# Interface substitutions in a minibinder against an OsmC family protein

The starting design was a 79-residue minibinder, modelled with its first strand paired alongside a strand of the target, an OsmC family protein from Proteinivoraceae.

Target sequence: MESKVETIVKWNGDTKFEGQNSQGNTIDMNPNQQDGLRPTQLVLMAIGGCTGIDVVQMLEKMKQPLKGLSIKVDGVRREEHPKTYEIITIKYSFEGELDEKKVHRAVELSQQKYCGVSNMFVPTAKIEYILEIIK

Starting design: SEPEDDREVYLIVYDPDTGEEVEMFLSKRVAEAFLEVSRRLVERGDDEAYREVVHRLAEMQERGASDEEMLRFLRRMMQ

Modelled complex:
């Protein structure tokens, strides 16, 4: 168990940056979105990934036969600097023959835990969650 | 299969400033209209109107208001 997390962000010339973790996994960053992800997009992806991991693990514990999951995370930024997100919308599309109450509970539980994580990145943003189940 | 816009979706709204959490079950059609209104009110900086829309829509859903009644309300708030 290790509480320290280390990453490196390397400038590769022009506006190109490469993020790397200690295992060598990488991600490309660039203000030109054709050539990489913007840091503000990475924030949205981190939010989606975090809650996605939570709900998958919870549904597995609840013995729910999840067949698919997609999470769309949208954000609206302030007009004035710093241009932080003012509202974040998280849209879950669950696929499978799932118990609706268990899916709702998994999202609610992730939200309680996730609110702590979102306060780290976007503490003043309103958050909207929308859930649908597709059989 | 059912029309996509008539499917019921579960909506949760959390406001970090107040700590309030509001839950609603809405048709997808009404939910998408709400998301558009909420985006516009937040972009205008009208937090009070945003909170009013959330609470009023939840009240309407609770008393069984029709989709058309809720959509009419949302259209008014977009003005």
């Amino acid at each position: 168990m290790e509480s320290k997390v280390e990453t490196i962000v390397k400038w590769n010339g022009d506006t190109k940056f490469e993020g790397q973790n200690s295992q060598g996994n990488t991600i490309d960053m660039n203000p030109n979105q054709q050539d990489g992800l913007r840091p503000t997009q990475l924030v949205l992806m981190a939010i989606g990934g975090c809650t996605g991991i939570d709900v998958v693990q919870m549904l597995e514990k609840m013995k729910q036969p999840l067949k698919g999951l997609s999470i769309k995370v949208d954000g609206v930024r302030r007009e004035e600097h710093p241009k932080t997100y003012e509202i974040i919308t998280i849209k879950y599309s669950f696929e499978g023959e799932l118990d609706e109450k268990k899916v709702h509970r998994a999202v609610e539980l992730s939200q309680q835990k996730y609110c702590g994580v979102s306060n780290m990145f976007v503490p003043t943003a309103k958050i909207e969650y929308i859930l649908e189940i597709i059989k | 299969s059912e029309p996509e816009d008539d499917r019921e979706v579960y909506l949760i709204v959390y406001d970090p400033d107040t700590g309030e959490e509001v839950e609603m079950f809405l048709s997808k059609r009404v939910a998408e209209a709400f998301l558009e209104v909420s985006r516009r009110l937040v972009e205008r900086g009208d937090d009070e109107a945003y909170r009013e829309v959330v609470h009023r829509l939840a009240e309407m859903q609770e008393r069984g208001a029709s989709d058309e009644e809720m959509l009419r309300f949302l259209r008014r708030m977009m003005q």

Binder residues Tyr10, Ile12 and Tyr14 formed backbone hydrogen bonds with target Leu131, Tyr129 and Ile127, respectively. The binder's first helix lay across the target's sheet, and salt bridges reached target Lys91, Lys126 and Glu132. All structures and binding effects described here were computed, not measured.

## 1. E21D/E32N/L35Y

E21D/E32N/L35Y was predicted to weaken binding. Originally, binder Glu21 hydrogen-bonded to target Gln111, Glu32 paired with target Lys91, and Leu35 rested on target Thr89, Glu128 and Ile130. Lost charge or crowding by tyrosine may have contributed, but the variant could not be placed reliably.

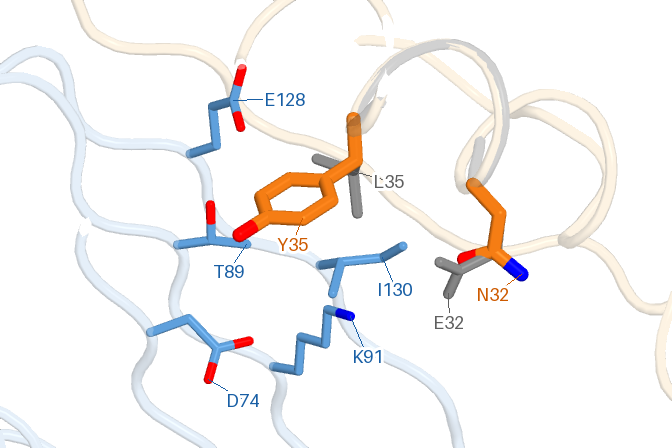
L35Y and E32N overlaid on the earlier pose near target Thr89, Lys91 and Ile130, with old side chains gray, new ones orange and target residues blue. Dashes in these pictures mark polar contacts in a single prediction; the text follows the consensus of the predictions, so the two can differ.

## 2. R7K/V42I

Predicted affinity fell with R7K/V42I. Binder Arg7 had formed a salt bridge with target Glu132, while Val42 touched target Glu86 and Ile87. Both substitutions were conservative, and without a dependable structure the loss remained unexplained.

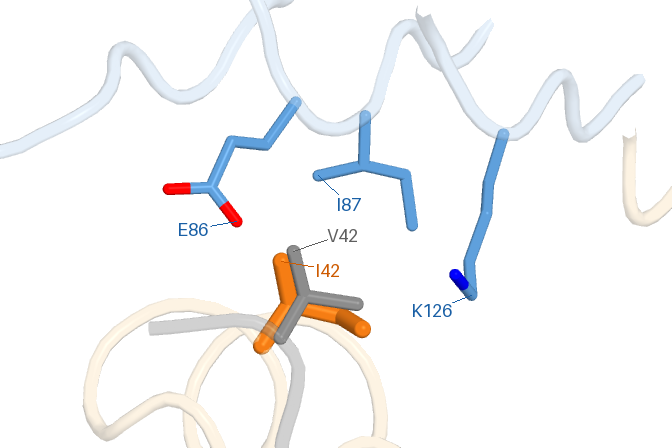
V42I beside target Glu86, Ile87 and Lys126.

## 3. E32R/F34L

The E32R/F34L design was predicted to bind more weakly than the start. In the binder's first helix, it replaced the acidic partner of target Lys91 and the ring lying against target Glu128. Repulsion from Lys91 was plausible, although the new geometry was uncertain.

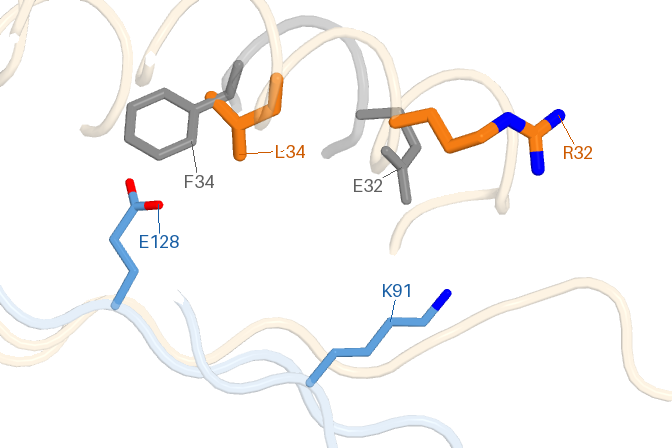
E32R and F34L near target Lys91 and Glu128.

## 4. S1G/E32A/E43R

S1G/E32A/E43R gave a predicted loss. Binder Ser1 had no persistent contact, and Glu43 had leaned on target Val76. Alanine could not preserve the salt bridge to target Lys91, a possible cause, but no trustworthy pose emerged.

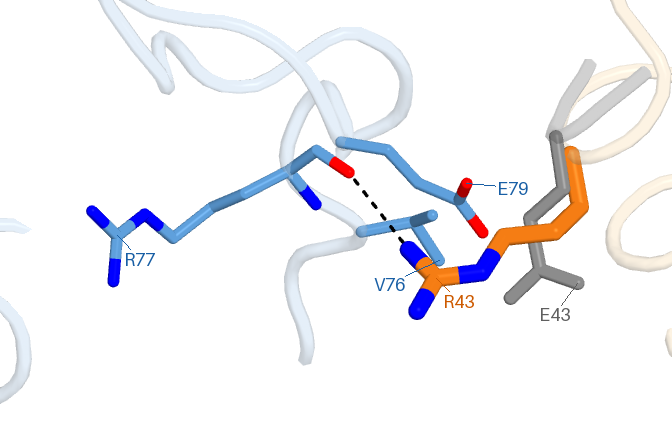
E43R near target Val76, Arg77 and Glu79.

## 5. Y14I/D17F/E23D

Predicted binding was weaker with Y14I/D17F/E23D. Binder Tyr14 had packed against target Cys115 and Ile127, Asp17 had grazed target Lys126, and Glu23 had sat near target Glu108. Isoleucine may have lacked the reach of tyrosine, though the variant's placement was unresolved.

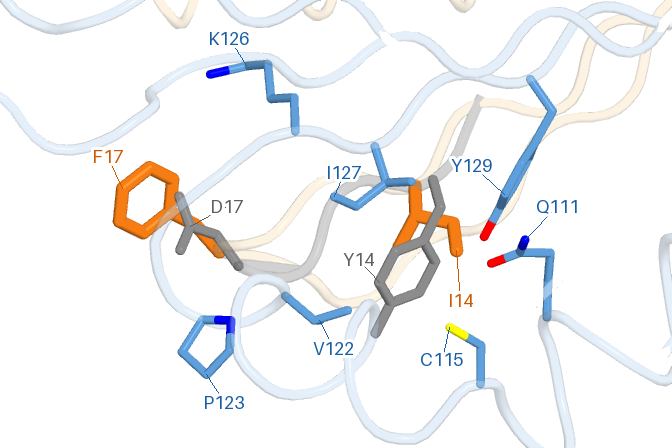
Y14I and D17F with target Cys115, Lys126 and Ile127.

## 6. I12L/D17K/F34L

I12L/D17K/F34L lowered predicted affinity. Binder Ile12 had rested against target Tyr129, and the new contacts could not be assigned. As in design 3, removing the Phe34 ring from target Glu128 may have cost packing, but neither design isolated that change.

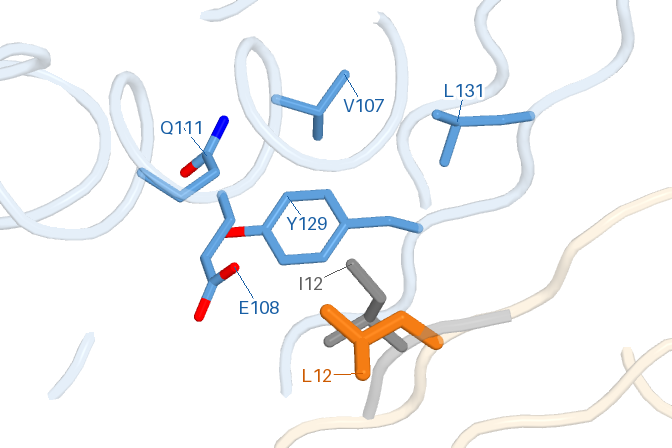
I12L among target Val107, Glu108, Tyr129 and Leu131.

## 7. E23Q/S38R/E43R

E23Q/S38R/E43R was predicted to weaken binding. The small binder residue Ser38 had hydrogen-bonded to target Glu128 where helix met sheet. Arginine may have been too bulky there despite its complementary charge, an inference with no reliable pose to support it.

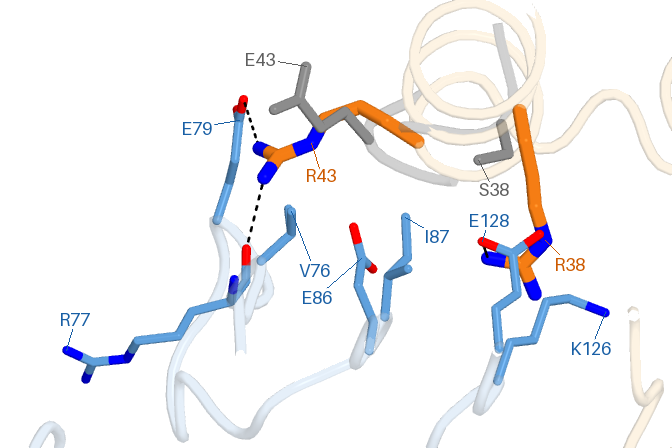
S38R and E43R with target Val76, Glu79 and Glu128.

## 8. P16V/Y50Q

With P16V/Y50Q, predicted affinity fell, so the start remained the working design. Binder Pro16 had nestled against target Thr124, Ala125 and Lys126, while Tyr50 touched target Ile87 and Lys126 and hydrogen-bonded to Glu128. Loop rigidity or aromatic packing may have suffered, but the modelled complex was too uncertain to tell.

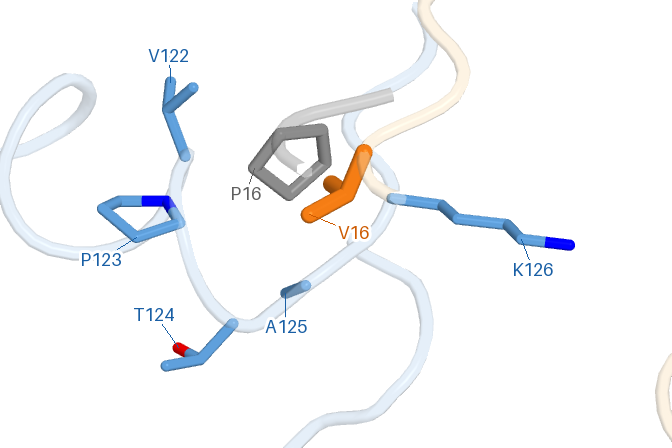
P16V beside target Thr124, Ala125 and Lys126.

## 9. I12M/Y14R/D17K

I12M/Y14R/D17K was predicted to strengthen binding and became the working design. Binder Met12 and Arg14 preserved the strand pairing and packing with target Tyr129 and Ile127. Arg14 gave up tyrosine's contact with target Cys115 and hydrogen-bonded to the backbone of target Gln111, while Lys17 only brushed target Thr124.

Elsewhere, binder Tyr10 gained packing against target Tyr129, and binder Glu23 and Arg51 no longer sat close to like charges. The long hydrogen-bond donor at position 14 may have helped, although the substitutions were not tested separately.

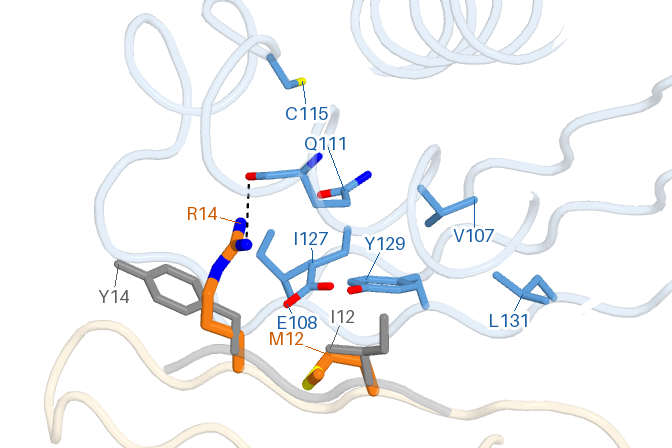
Y14R and I12M with target Gln111, Cys115, Ile127 and Tyr129.

## 10. M12L/R14A/E21D

M12L/R14A/E21D produced a large predicted loss against the new working design. No credible pose was obtained, but alanine could not supply the side-chain hydrogen bond from binder Arg14 to target Gln111. Binder Leu12 and Asp21 had each appeared in earlier predicted losses and could also have contributed.

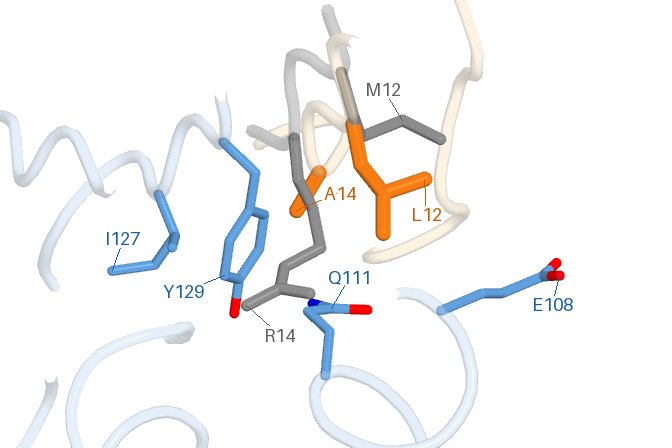
M12L and R14A near target Gln111, Ile127 and Tyr129.

## 11. Y10I/E43R

Predicted affinity rose with Y10I/E43R, and both substitutions were carried forward. Binder Ile10 kept the backbone bond to target Leu131 and contact with His104, but lost tyrosine's packing against Tyr129 and Leu131. Binder Arg43 still lay on target Val76 and added a salt bridge to Glu79, while binder Glu23 gained a hydrogen bond to target His104 but again approached Glu108.

A positive charge plausibly suited the acidic neighbour of position 43. If so, the accompanying substitutions had outweighed that benefit in designs 4 and 7.

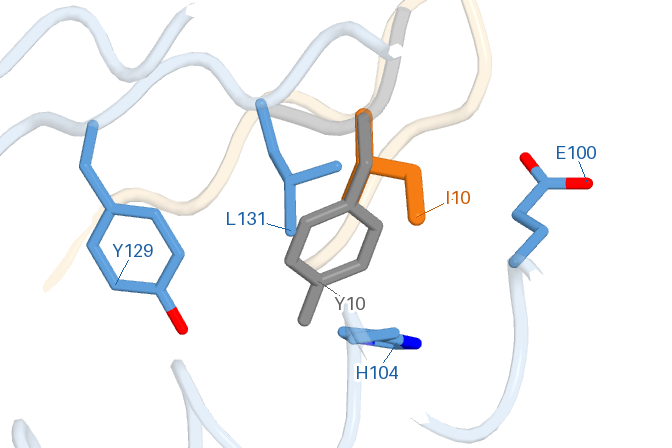
Y10I among target Glu100, His104, Tyr129 and Leu131.

## 12. M12H/F25Y

The M12H/F25Y design was predicted to bind more tightly and replaced the working design. Binder His12 retained the backbone bond and packing with target Tyr129 and made a further hydrogen bond to it. Binder Tyr25 lightly touched target His104, whereas Phe25 had lacked a stable contact. Either new polar group could have contributed.

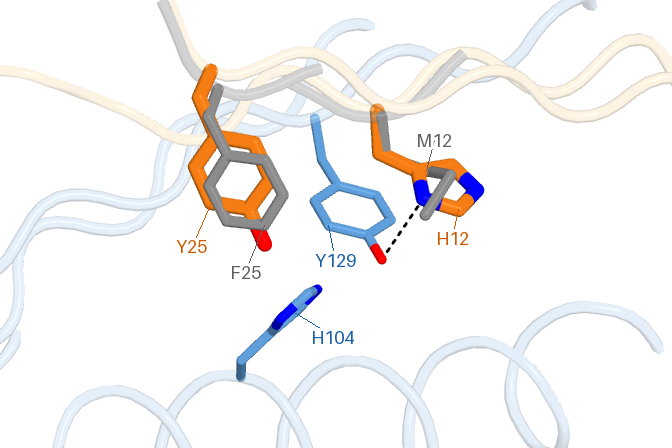
M12H and F25Y beside target His104 and Tyr129.

## 13. H12M/E23D

H12M/E23D brought a predicted gain and was retained. Binder Met12 lost histidine's extra hydrogen bond but now packed against target His104, Val107, Glu108, Tyr129 and Leu131, spanning helix and strand. Binder Asp23 kept the hydrogen bond to target His104 and also packed against it, though it remained near Glu108. Binder Ile10 gained packing against target Leu131.

Methionine had touched only Tyr129 in design 9, so its broader fit probably depended on the changed neighbours at binder positions 10, 23 and 25.

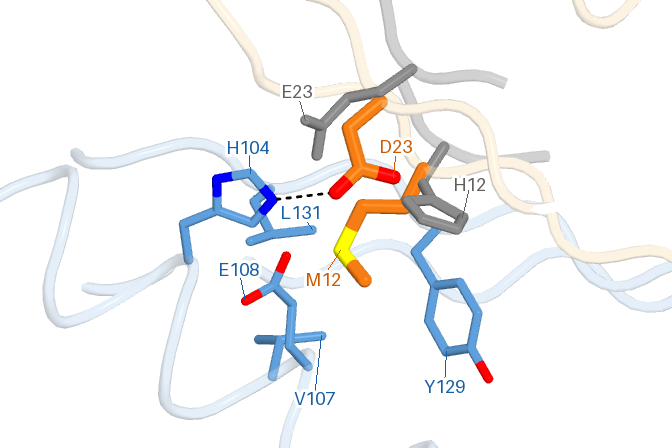
H12M and E23D with target His104, Val107, Glu108, Tyr129 and Leu131.

## 14. I10Y/M77Q

Predicted binding was much weaker with I10Y/M77Q. Binder Tyr10 traded isoleucine's contact with target Glu100 for Tyr129, and binder Met12 lost its contact with target His104. Position 77, in the binder's third helix, had no lasting target contact in either form. The bulky ring was therefore the likelier cause, although an effect of Gln77 on the fold remained possible.

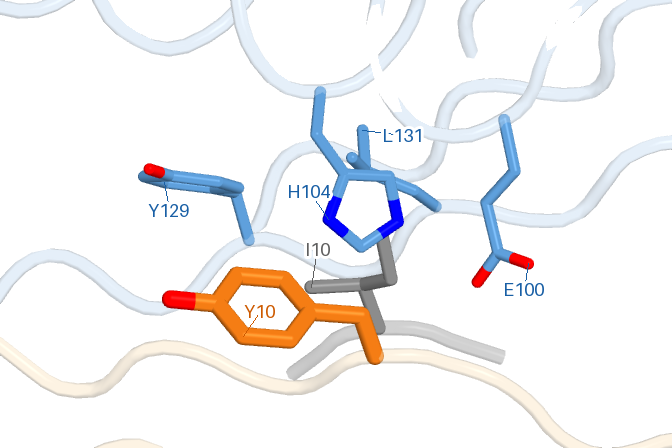
I10Y near target Glu100, His104, Tyr129 and Leu131.

## 15. I10M/V42I

Predicted affinity fell sharply with I10M/V42I. Binder Ile42 kept the same partners as valine, but Met10 no longer touched target Glu100, and binder Met12 lost target His104, Val107 and Leu131. This suggested that the compact, β-branched Ile10 had supported its neighbour's packing, though V42I had also featured in the predicted loss of design 2.

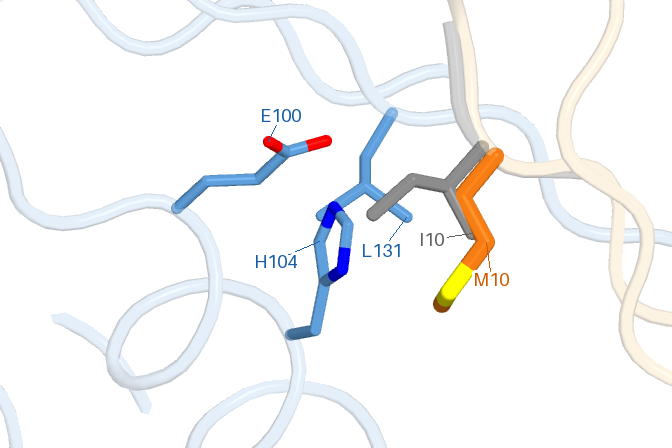
I10M beside target Glu100, His104 and Leu131.

## 16. I10Y/E32A

I10Y/E32A was predicted to weaken binding greatly. Binder Tyr10 again exchanged target Glu100 for Tyr129, and Ala32 lost the salt bridge to target Lys91 without finding another partner. Both changes echoed earlier predicted losses, and their shares could not be separated.

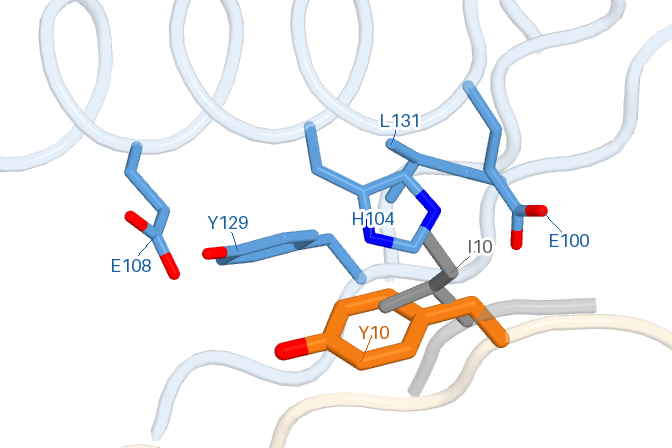
I10Y with target Glu100, His104, Glu108, Tyr129 and Leu131.

## The final design and what the target favors

Design 13 was the best overall, with far stronger predicted binding than the start. It carried Y10I/I12M/Y14R/D17K/E23D/F25Y/E43R, and its interface was modelled with confidence.

Final design: SEPEDDREVILMVRDPKTGEEVDMYLSKRVAEAFLEVSRRLVRRGDDEAYREVVHRLAEMQERGASDEEMLRFLRRMMQ

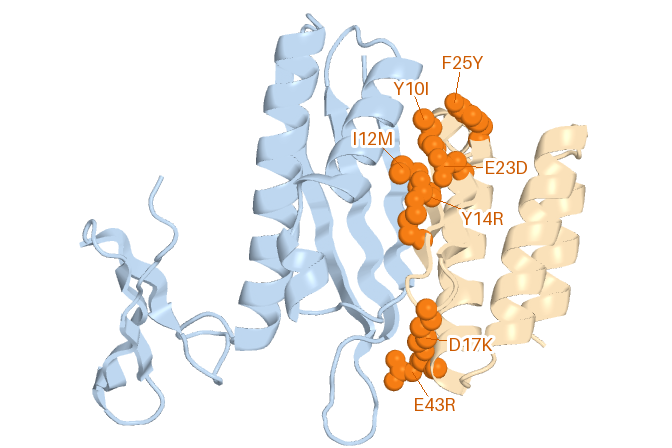
The final complex, with the target pale blue, the binder pale orange and side chains differing from the start as orange spheres.

The predictions favored a binder strand paired through positions 10, 12 and 14 with target Leu131, Tyr129 and Ile127. Its preferred side chains were compact isoleucine at 10, flexible methionine at 12 reaching toward the target helix, and long arginine at 14 near target Gln111. Around this strand, they favored binder Asp23 hydrogen-bonding to target His104, an acid at 32 facing target Lys91, and a base at 43 facing target Glu79.

The predictions argued against tyrosine or methionine at binder position 10, leucine at 12, short side chains at 14, arginine at 38, and removal of Glu32 or the rings at 34 and 50. Because every design combined substitutions, these preferences remained inferences about residues acting together.